# How a Minibinder Meets a Helix-Turn-Helix Domain

What does the starting design look like, and how does it sit on its target? The target is a helix-turn-helix domain protein, a fold best known from DNA-binding proteins. The binder is a 91-residue minibinder.

Target sequence: MREWLKKARLNKALTMKQLANKLCISESYYCAIEKGVRQRDMDLSLAEKLSQVLDISLKDILLAESKQREILVD

Starting binder sequence: MSEDEKIKLYYKLWLKLAVEEVGIKKAKKRRNLAAHYAILYAEAPNMSEKDAIKEMKKDIKKLKKKGIFDQEGEEEEEGMSEEELMAYLNN

Co-folded model of the target and the binder:
């Protein structure tokens, strides 16, 4: 579950359908993305679109994503 | 150049260099690492693009020696195909 994404969507007062439309994807695919079932390693192109639509920096999106994943840290 | 623009640039460069070192299949599975390192390079003070590329090559080789790219799984990642990803990286 991508809680950061759900909070960001709600902060913009958008329904899942409205955000999916802005992303030019189906509502069901967006729902799966928000639940973390799809795009588990998110495409940078999707992160860029989310950055634009939700007015969140790309850096902040990528940092939020890294917290949800186990990554090698030097 | 903004921090986000640097991150995008370094993400693409990092992945391109990783493809050269370990191949598209292994590099695609580690896009999260490209994002991680891109942020580190973009945050580094006084780091030129040339310096970042030098560090990328060093970092990728270190990860390769640690076996980080050798993980295998039956589950394929969703999102861009290998061909779509290569087009994106070259755009």
């Amino acid at each position: 579950m991508r809680e950061w994404l759900k909070k960001a969507r709600l902060n913009k007062a958008l329904t899942m359908k409205q955000l999916a439309n802005k992303l030019c994807i189906s509502e069901s695919y967006y729902c799966a993305i928000e639940k973390g079932v799809r795009q588990r390693d998110m495409d940078l192109s999707l992160a860029e679109k989310l950055s634009q639509v939700l007015d969140i920096s790309l850096k902040d999106i990528l940092l939020a994503e890294s917290k949800q994943r186990e990554i090698l840290v030097d | 150049m903004s921090e986000d623009e640097k991150i995008k640039l370094y993400y693409k460069l990092w992945l391109k260099l990783a493809v050269e070192e370990v191949g598209i299949k292994k590099a695609k599975k580690r896009r999260n690492l490209a994002a991680h390192y891109a942020i580190l390079y973009a945050e580094a003070p006084n780091m030129s693009e040339k310096d970042a590329i030098k560090e990328m090559k060093k970092d990728i080789k270190k990860l390769k020696k640690k076996g980080i790219f050798d993980q295998e799984g039956e589950e394929e990642e969703e999102g861009m195909s290998e061909e779509e990803l290569m087009a994106y990286l070259n755009n």

The binder's first two helices do most of the work. In helix 1, E3 and D4 sit over the target's L58 and K59, I7 packs against K59, K8 pairs with the target's E48, and Y11 rests on its L44. In helix 2, R31 reaches the acidic target loop holding D41 and D43, N32 sits beside it, A35, H36 and I39 cover a greasy patch that includes L62 and L63, and E43 pairs with K59. A long binder loop adds E78 against the target's R38 and M80 against D43, and Y88 in the last helix touches L44 and E48.

All structures and effects here are computed by a structure prediction model; none is measured. Each variant is compared with the parent sequence, meaning the best design so far.

## 1. E43V

What does the E43V mutation in binder helix 2 do to predicted affinity for the target? It lowers it by a large margin, and the parent sequence stays as it is. In the parent, E43 packs on the target's K59 and forms a salt bridge with it. With V43, the model no longer places the binder with confidence, so there are no new contacts to read. A likely reason is charge: valine is uncharged and cannot pair with a lysine.

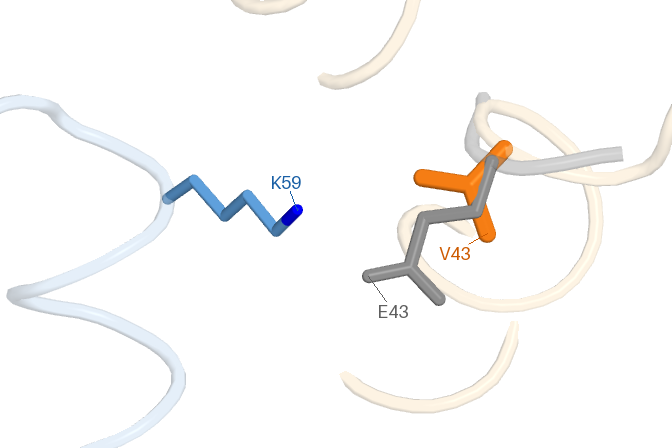
Close-up of E43V, with the target's K59 drawn in blue, the old side chain in gray and the new one in orange. Only one of the repeated predictions is pictured each time, with dashes for its possible hydrogen bonds; the text counts only contacts that most of the models share.

## 2. R31P

Does the R31P variant retain less predicted affinity for the target than the parent sequence? Yes, far less, so R31 stays. This helix 2 residue is tied closely to the target's acidic loop: its backbone hydrogen-bonds to D41, its side chain hydrogen-bonds to D41's backbone, and its charge pairs with D41 and D43. P31 leaves the binder without a trustworthy placement. Proline has neither the positive charge nor a backbone N–H, and it tends to disrupt helices, which probably accounts for the loss.

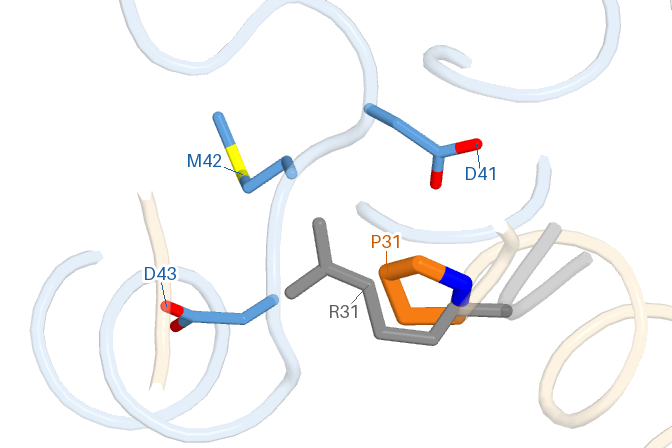
Close-up of R31P, with the target's D41, M42 and D43 drawn.

## 3. R31Y

Does the R31Y variant show enhanced predicted affinity over the parent sequence? No, it is comparable, and R31 is kept. Y31 gives up the salt bridges to the target's D41 and D43 and the side-chain hydrogen bond to D41's backbone. It keeps its own backbone hydrogen bond to D41 and packs across D41, M42 and D43. Elsewhere, the binder's Y11 gains a hydrogen bond to L44's backbone, while M80 loses its backbone bond to D43 and packs on S45. The large aromatic ring may make up in packing what the position loses in charge.

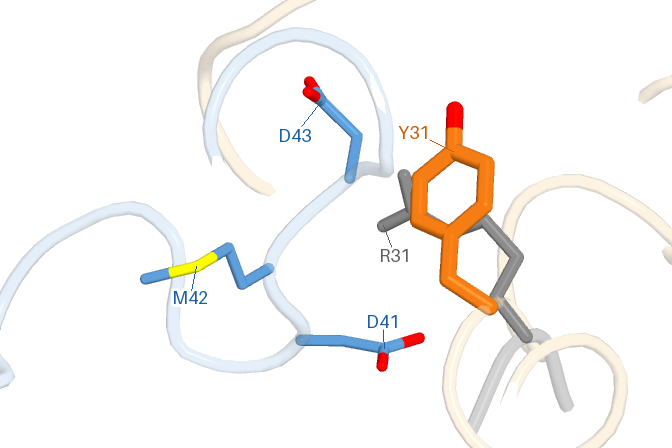
Close-up of R31Y, with the target's D41, M42 and D43 drawn.

## 4. I39V

Does I39V do anything to predicted binding at all? Yes, it weakens it, and I39 remains in the parent sequence. I39 is a helix 2 residue packed on the target's L63. V39 still packs there and also meets L62, so the local contacts do not explain the drop. Farther away, the binder's Y88 loses its packing on L44 and its hydrogen bond to E48. Valine is slightly smaller than isoleucine and may fill the greasy patch less well, but that is only a tentative reading.

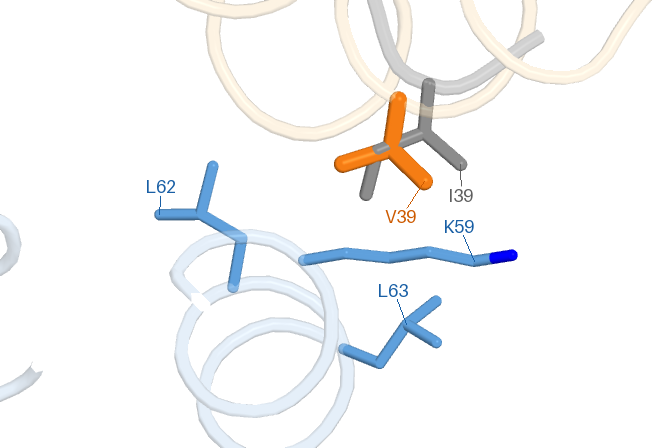
Close-up of I39V, with the target's K59, L62 and L63 drawn.

## 5. R31A

What does R31A do to the predicted binding of the binder? It impairs it severely, so the parent sequence still carries R31. The arginine's salt bridges to the target's D41 and D43 are at stake again, along with its packing on D41. With A31, the model finds no reliable placement for the binder. Alanine offers neither arginine's charge nor tyrosine's bulk, which suggests that this position needs a side chain large enough to engage the acidic loop.

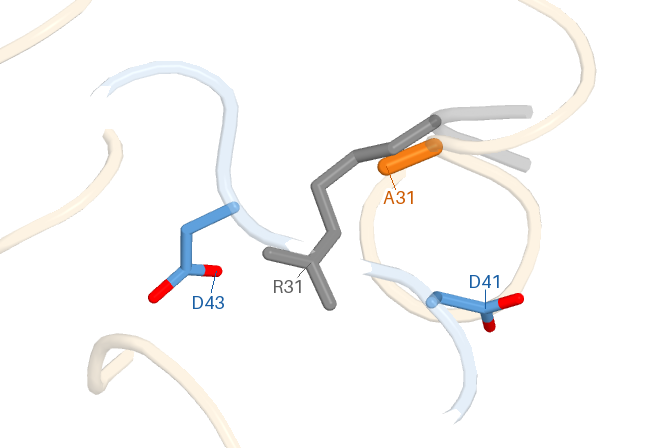
Close-up of R31A, with the target's D41 and D43 drawn.

## 6. Y11F

What does the Y11F mutation in helix 1 do to predicted affinity for the target? It lowers it by a large margin, and Y11 is retained. In the parent sequence, Y11 packs on the target's L44. F11 keeps the aromatic ring, yet confidence in the binder's position is lost. The packing contact alone does not explain so large an effect. Since the hydroxyl is the only group removed, its polarity presumably matters here.

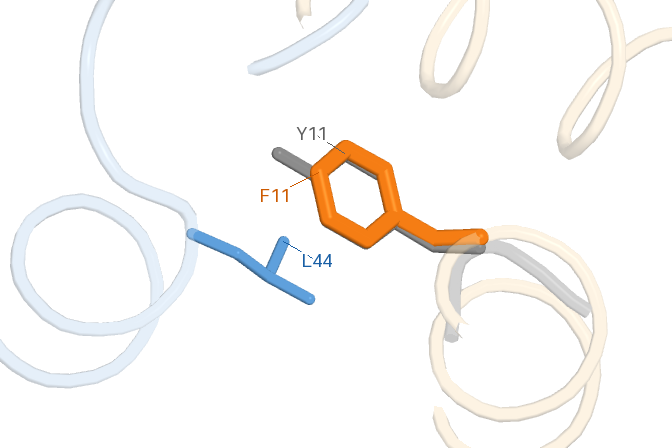
Close-up of Y11F, with the target's L44 drawn.

## 7. R31K

Does the R31K variant retain less predicted affinity for the target than the parent sequence? No, it holds more, and K31 is carried forward. K31 preserves everything R31 does: the backbone hydrogen bond to the target's D41, the side-chain hydrogen bond to D41's backbone, and salt bridges to D41 and D43. It also packs on D43 as well as D41. Both side chains are positive, so charge alone cannot separate them; the smaller lysine may simply fit more closely against the loop.

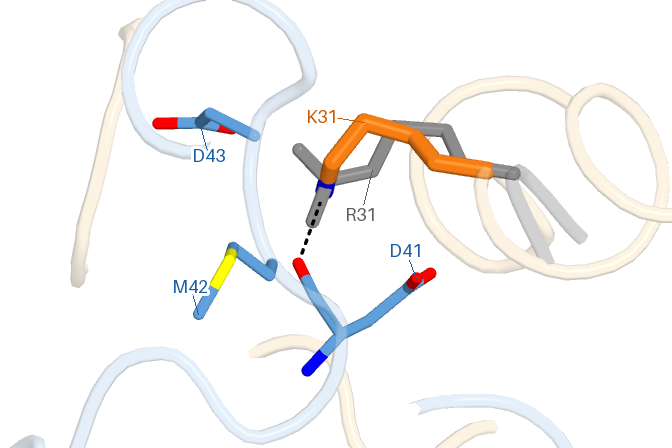
Close-up of R31K, with the target's D41, M42 and D43 drawn.

## 8. K29R

Does the K29R variant show enhanced predicted affinity over the parent sequence? No, it is comparable, and K29 stays. This helix 2 residue only grazes the target's D41, and R29 does the same. The one notable change lies elsewhere, where the binder's E78 begins to pack on the target's Y29. Swapping one positive side chain for another at the rim of the interface plausibly changes little.

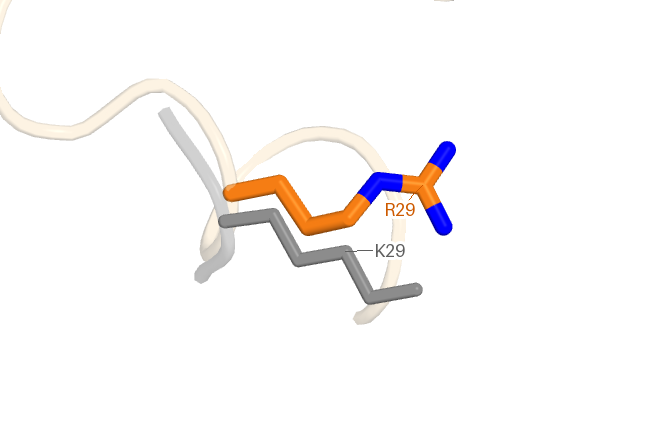
Close-up of K29R, where no target residue is close enough to be drawn.

## 9. K28A

Does K28A do anything to predicted binding at all? Yes, it weakens it, so K28 is kept. Like its neighbor K29, K28 makes only a glancing contact with the target's D41, and A28 has a similarly faint one. Direct contacts therefore do not account for the drop. One possibility is that a positive charge near the acidic D41 and D43 helps even without a firm contact, and alanine removes it.

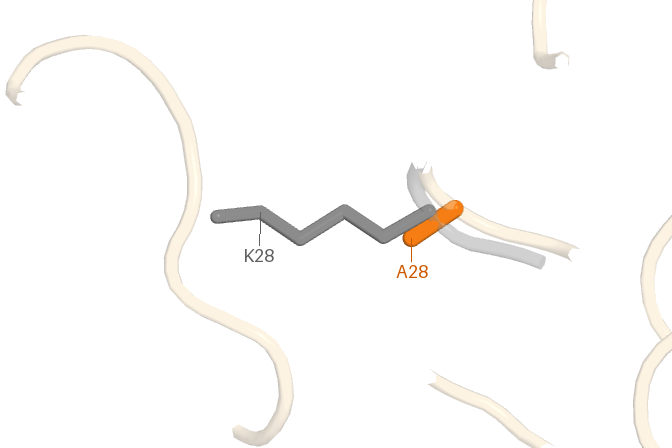
Close-up of K28A, where no target residue is close enough to be drawn.

## 10. I7Q, K31R, I39L and M80Y

What do I7Q, K31R, I39L and M80Y, made together, do to the predicted binding of the binder? They impair it severely, and none is carried forward. In the parent sequence, I7 packs on the target's K59, K31 holds D41 and D43, I39 covers L62 and L63, and M80 packs on D43 and hydrogen-bonds to it through its backbone. None of these contacts can be read confidently in the variant. K31R alone would merely restore the starting design, which is placed confidently, so the collapse must involve the other mutations. Which of them matters cannot be told.

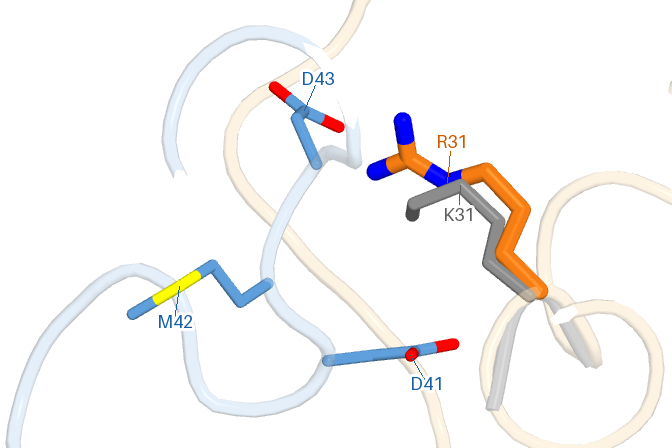
Close-up of K31R, with the variant laid onto the earlier design's pose and the target's D41, M42 and D43 drawn.

## 11. E76D

What does the E76D mutation in the long binder loop do to predicted affinity for the target? It raises it, and D76 joins K31 in the parent sequence. E76 forms a salt bridge with the target's R40. D76 pairs with R38 instead, hydrogen-bonds to Y29 and to the backbone of Q39, and packs on R38 and Q39. The binder's E78 also comes to pack on Y29. Aspartate keeps the negative charge on a shorter side chain, which may suit this closer set of partners.

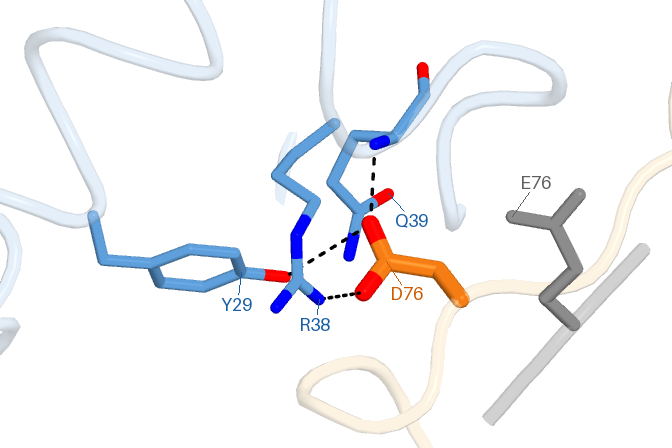
Close-up of E76D, with the old binder laid onto the new pose and the target's Y29, R38 and Q39 drawn.

## 12. G73V

Does the G73V variant retain less predicted affinity for the target than the parent sequence? Yes, it retains less, and G73 stays. Neither G73 nor V73 makes a lasting contact with the target, so any effect must be indirect. Nearby, the binder's D76 loses its salt bridge to R38 and its packing on Q39. Glycine is the most flexible residue, and valine may stiffen the loop in a way that disturbs D76.

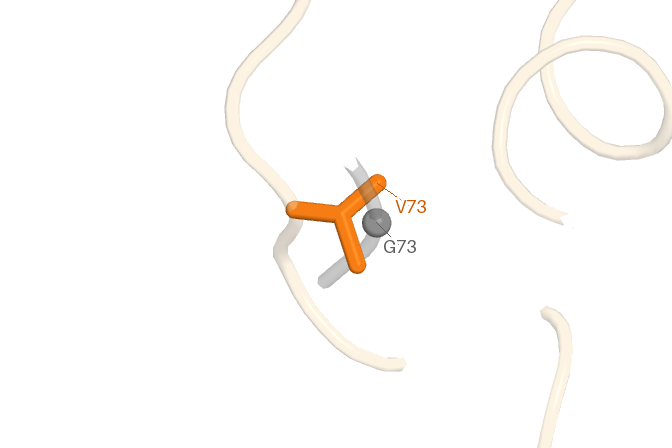
Close-up of G73V, where no target residue is close enough to be drawn.

## 13. I39V, with K31 and D76 in place

Does the I39V variant show enhanced predicted affinity over the parent sequence now that K31 and D76 are present? No, it is diminished, and I39 is kept. V39 packs on the target's K59, L62 and L63, where I39 packs on L63 alone. Again the local contacts do not explain the loss. Other binder residues do let go: D4 from S57, M80 from D43 and Y88 from L44. The smaller valine may support the surrounding fit less well.

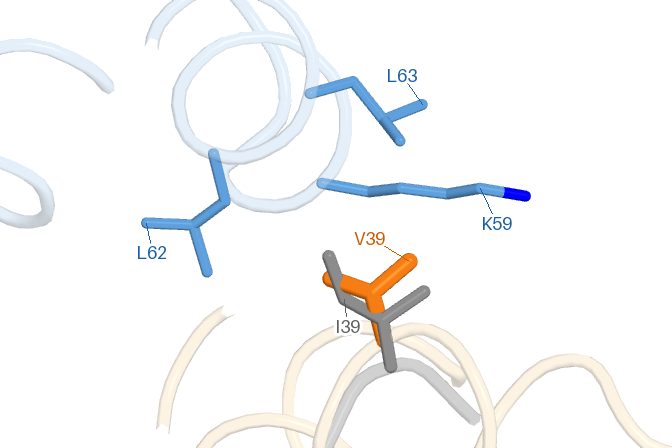
Close-up of I39V, with the target's K59, L62 and L63 drawn.

## 14. E74P

Does E74P do anything to predicted binding at all? Yes, it weakens it, so E74 remains. This loop residue packs on the target's R40 and D41 and forms a salt bridge with R40. P74 keeps the packing but loses the salt bridge, as expected for an uncharged side chain. The binder's K31 also loses its salt bridge to D41, N32 its packing on D41, and D76 its hydrogen bond to Y29. Losing the negative charge opposite R40 is a reasonable explanation.

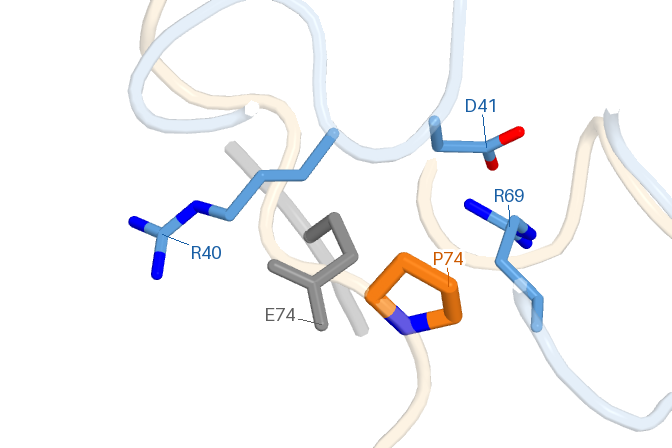
Close-up of E74P, with the target's R40, D41 and R69 drawn.

## 15. E3Q, D4N, K8N and E74K

What do E3Q, D4N, K8N and E74K, made together, do to the predicted binding of the binder? They impair it severely, and all four are set aside. In the parent sequence, E3 pairs with the target's K59, D4 hydrogen-bonds to the backbone of L58 and K59, K8 pairs with E48, and E74 pairs with R40. The variant has no dependable placement. Three charges are neutralized and one is reversed to face an arginine, so lost charge pairing is a likely cause, though no single mutation can be blamed.

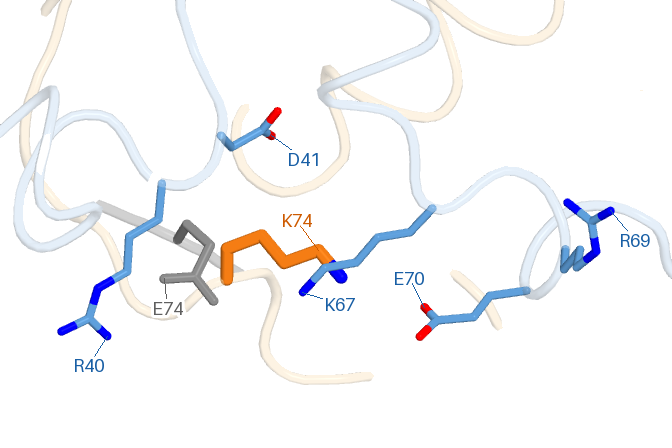
Close-up of E74K, with the target's R40, D41, K67, R69 and E70 drawn.

## 16. I68A

What does the I68A mutation do to predicted affinity for the target? It leaves it about unchanged, and I68 stays. In the current parent sequence this loop residue has no stable contact with the target, although it packs on L72 in the starting design. A68 lightly touches V73, and the binder's D76 loses its packing on Q39. With so little contact to lose, trimming the side chain plausibly costs little.

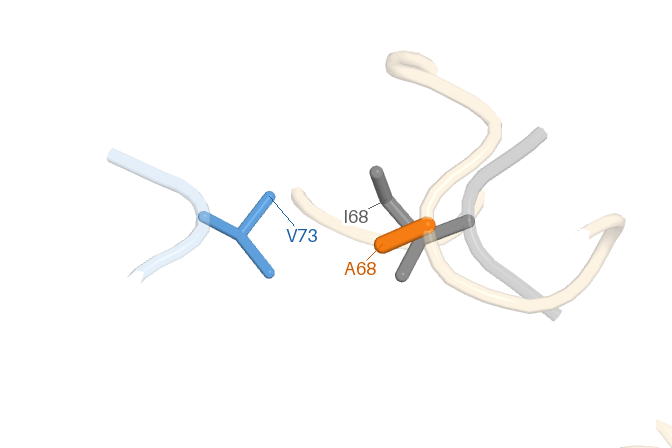
Close-up of I68A, with the target's V73 drawn.

## 17. N32H, Y41F, G73V and E77P

Does the variant combining N32H, Y41F, G73V and E77P retain less predicted affinity for the target than the parent sequence? No, it holds more, and all four mutations are carried forward. The clearest contact change is at position 32 in helix 2. N32 hydrogen-bonds to the target's D41 through its backbone; H32 keeps that bond and adds one from its side chain, while giving up packing on I71. F41 and V73 make no steady target contact, and P77 only skims R38. Some packing is lost by E43, E74 and D76. G73V alone weakens predicted binding in this same parent, so the gain must come from the other mutations or from the combination. H32's polar ring is a plausible contributor, not a proven one.

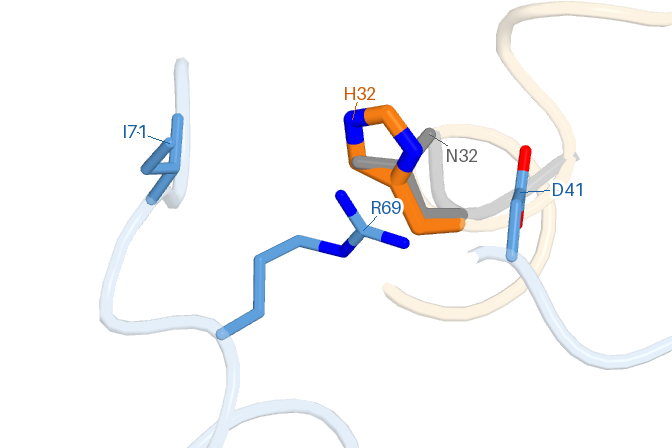
Close-up of N32H, with the target's D41, R69 and I71 drawn.

## The overall best design

Which design comes out best? It is this last variant, carrying R31K, N32H, Y41F, G73V, E76D and E77P, and its predicted affinity is far better than that of the starting design.

Final binder sequence: MSEDEKIKLYYKLWLKLAVEEVGIKKAKKRKHLAAHYAILFAEAPNMSEKDAIKEMKKDIKKLKKKGIFDQEVEEDPEGMSEEELMAYLNN

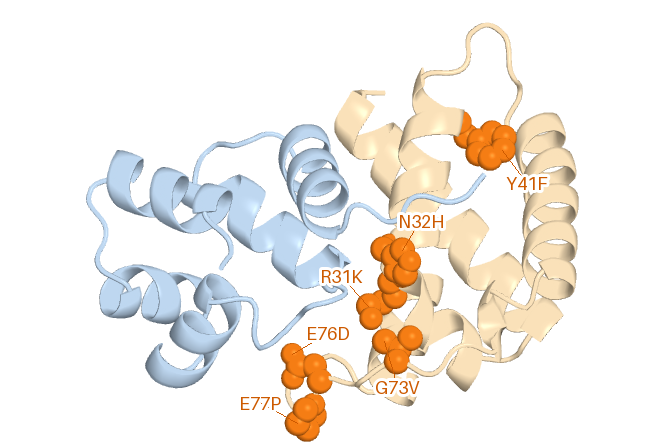
The whole final complex, with the target in pale blue, the binder in pale orange and the side chains that differ from the start as orange spheres.

## What does this target want from a binder?

The predictions favor a binder that answers the target's charges with opposite ones and covers its leucines with well-fitted greasy side chains.

At the acidic loop of D41 and D43, position 31 matters most. Lysine is favored over arginine, tyrosine matches arginine, and alanine and proline are to be avoided. A positive charge at 28 also helps, while 29 accepts lysine or arginine equally. Histidine at 32 is promising, but it is tested only in company.

At K59, the predictions favor keeping glutamate at 43 and avoiding valine. E3, D4 and K8 look worth keeping too, though their neutral replacements are tried only together. Near L44, position 11 wants tyrosine with its hydroxyl, not phenylalanine. Over L62 and L63, isoleucine at 39 is favored over valine in both backgrounds tried; leucine is tested only within a failing group.

Around Y29, R38, Q39 and R40, the binder's loop should stay acidic: aspartate over glutamate at 76, and glutamate over proline at 74. Position 68 tolerates trimming. Valine at 73 is unfavorable alone yet acceptable within the final combination, a reminder that a mutation's predicted effect depends on the sequence around it.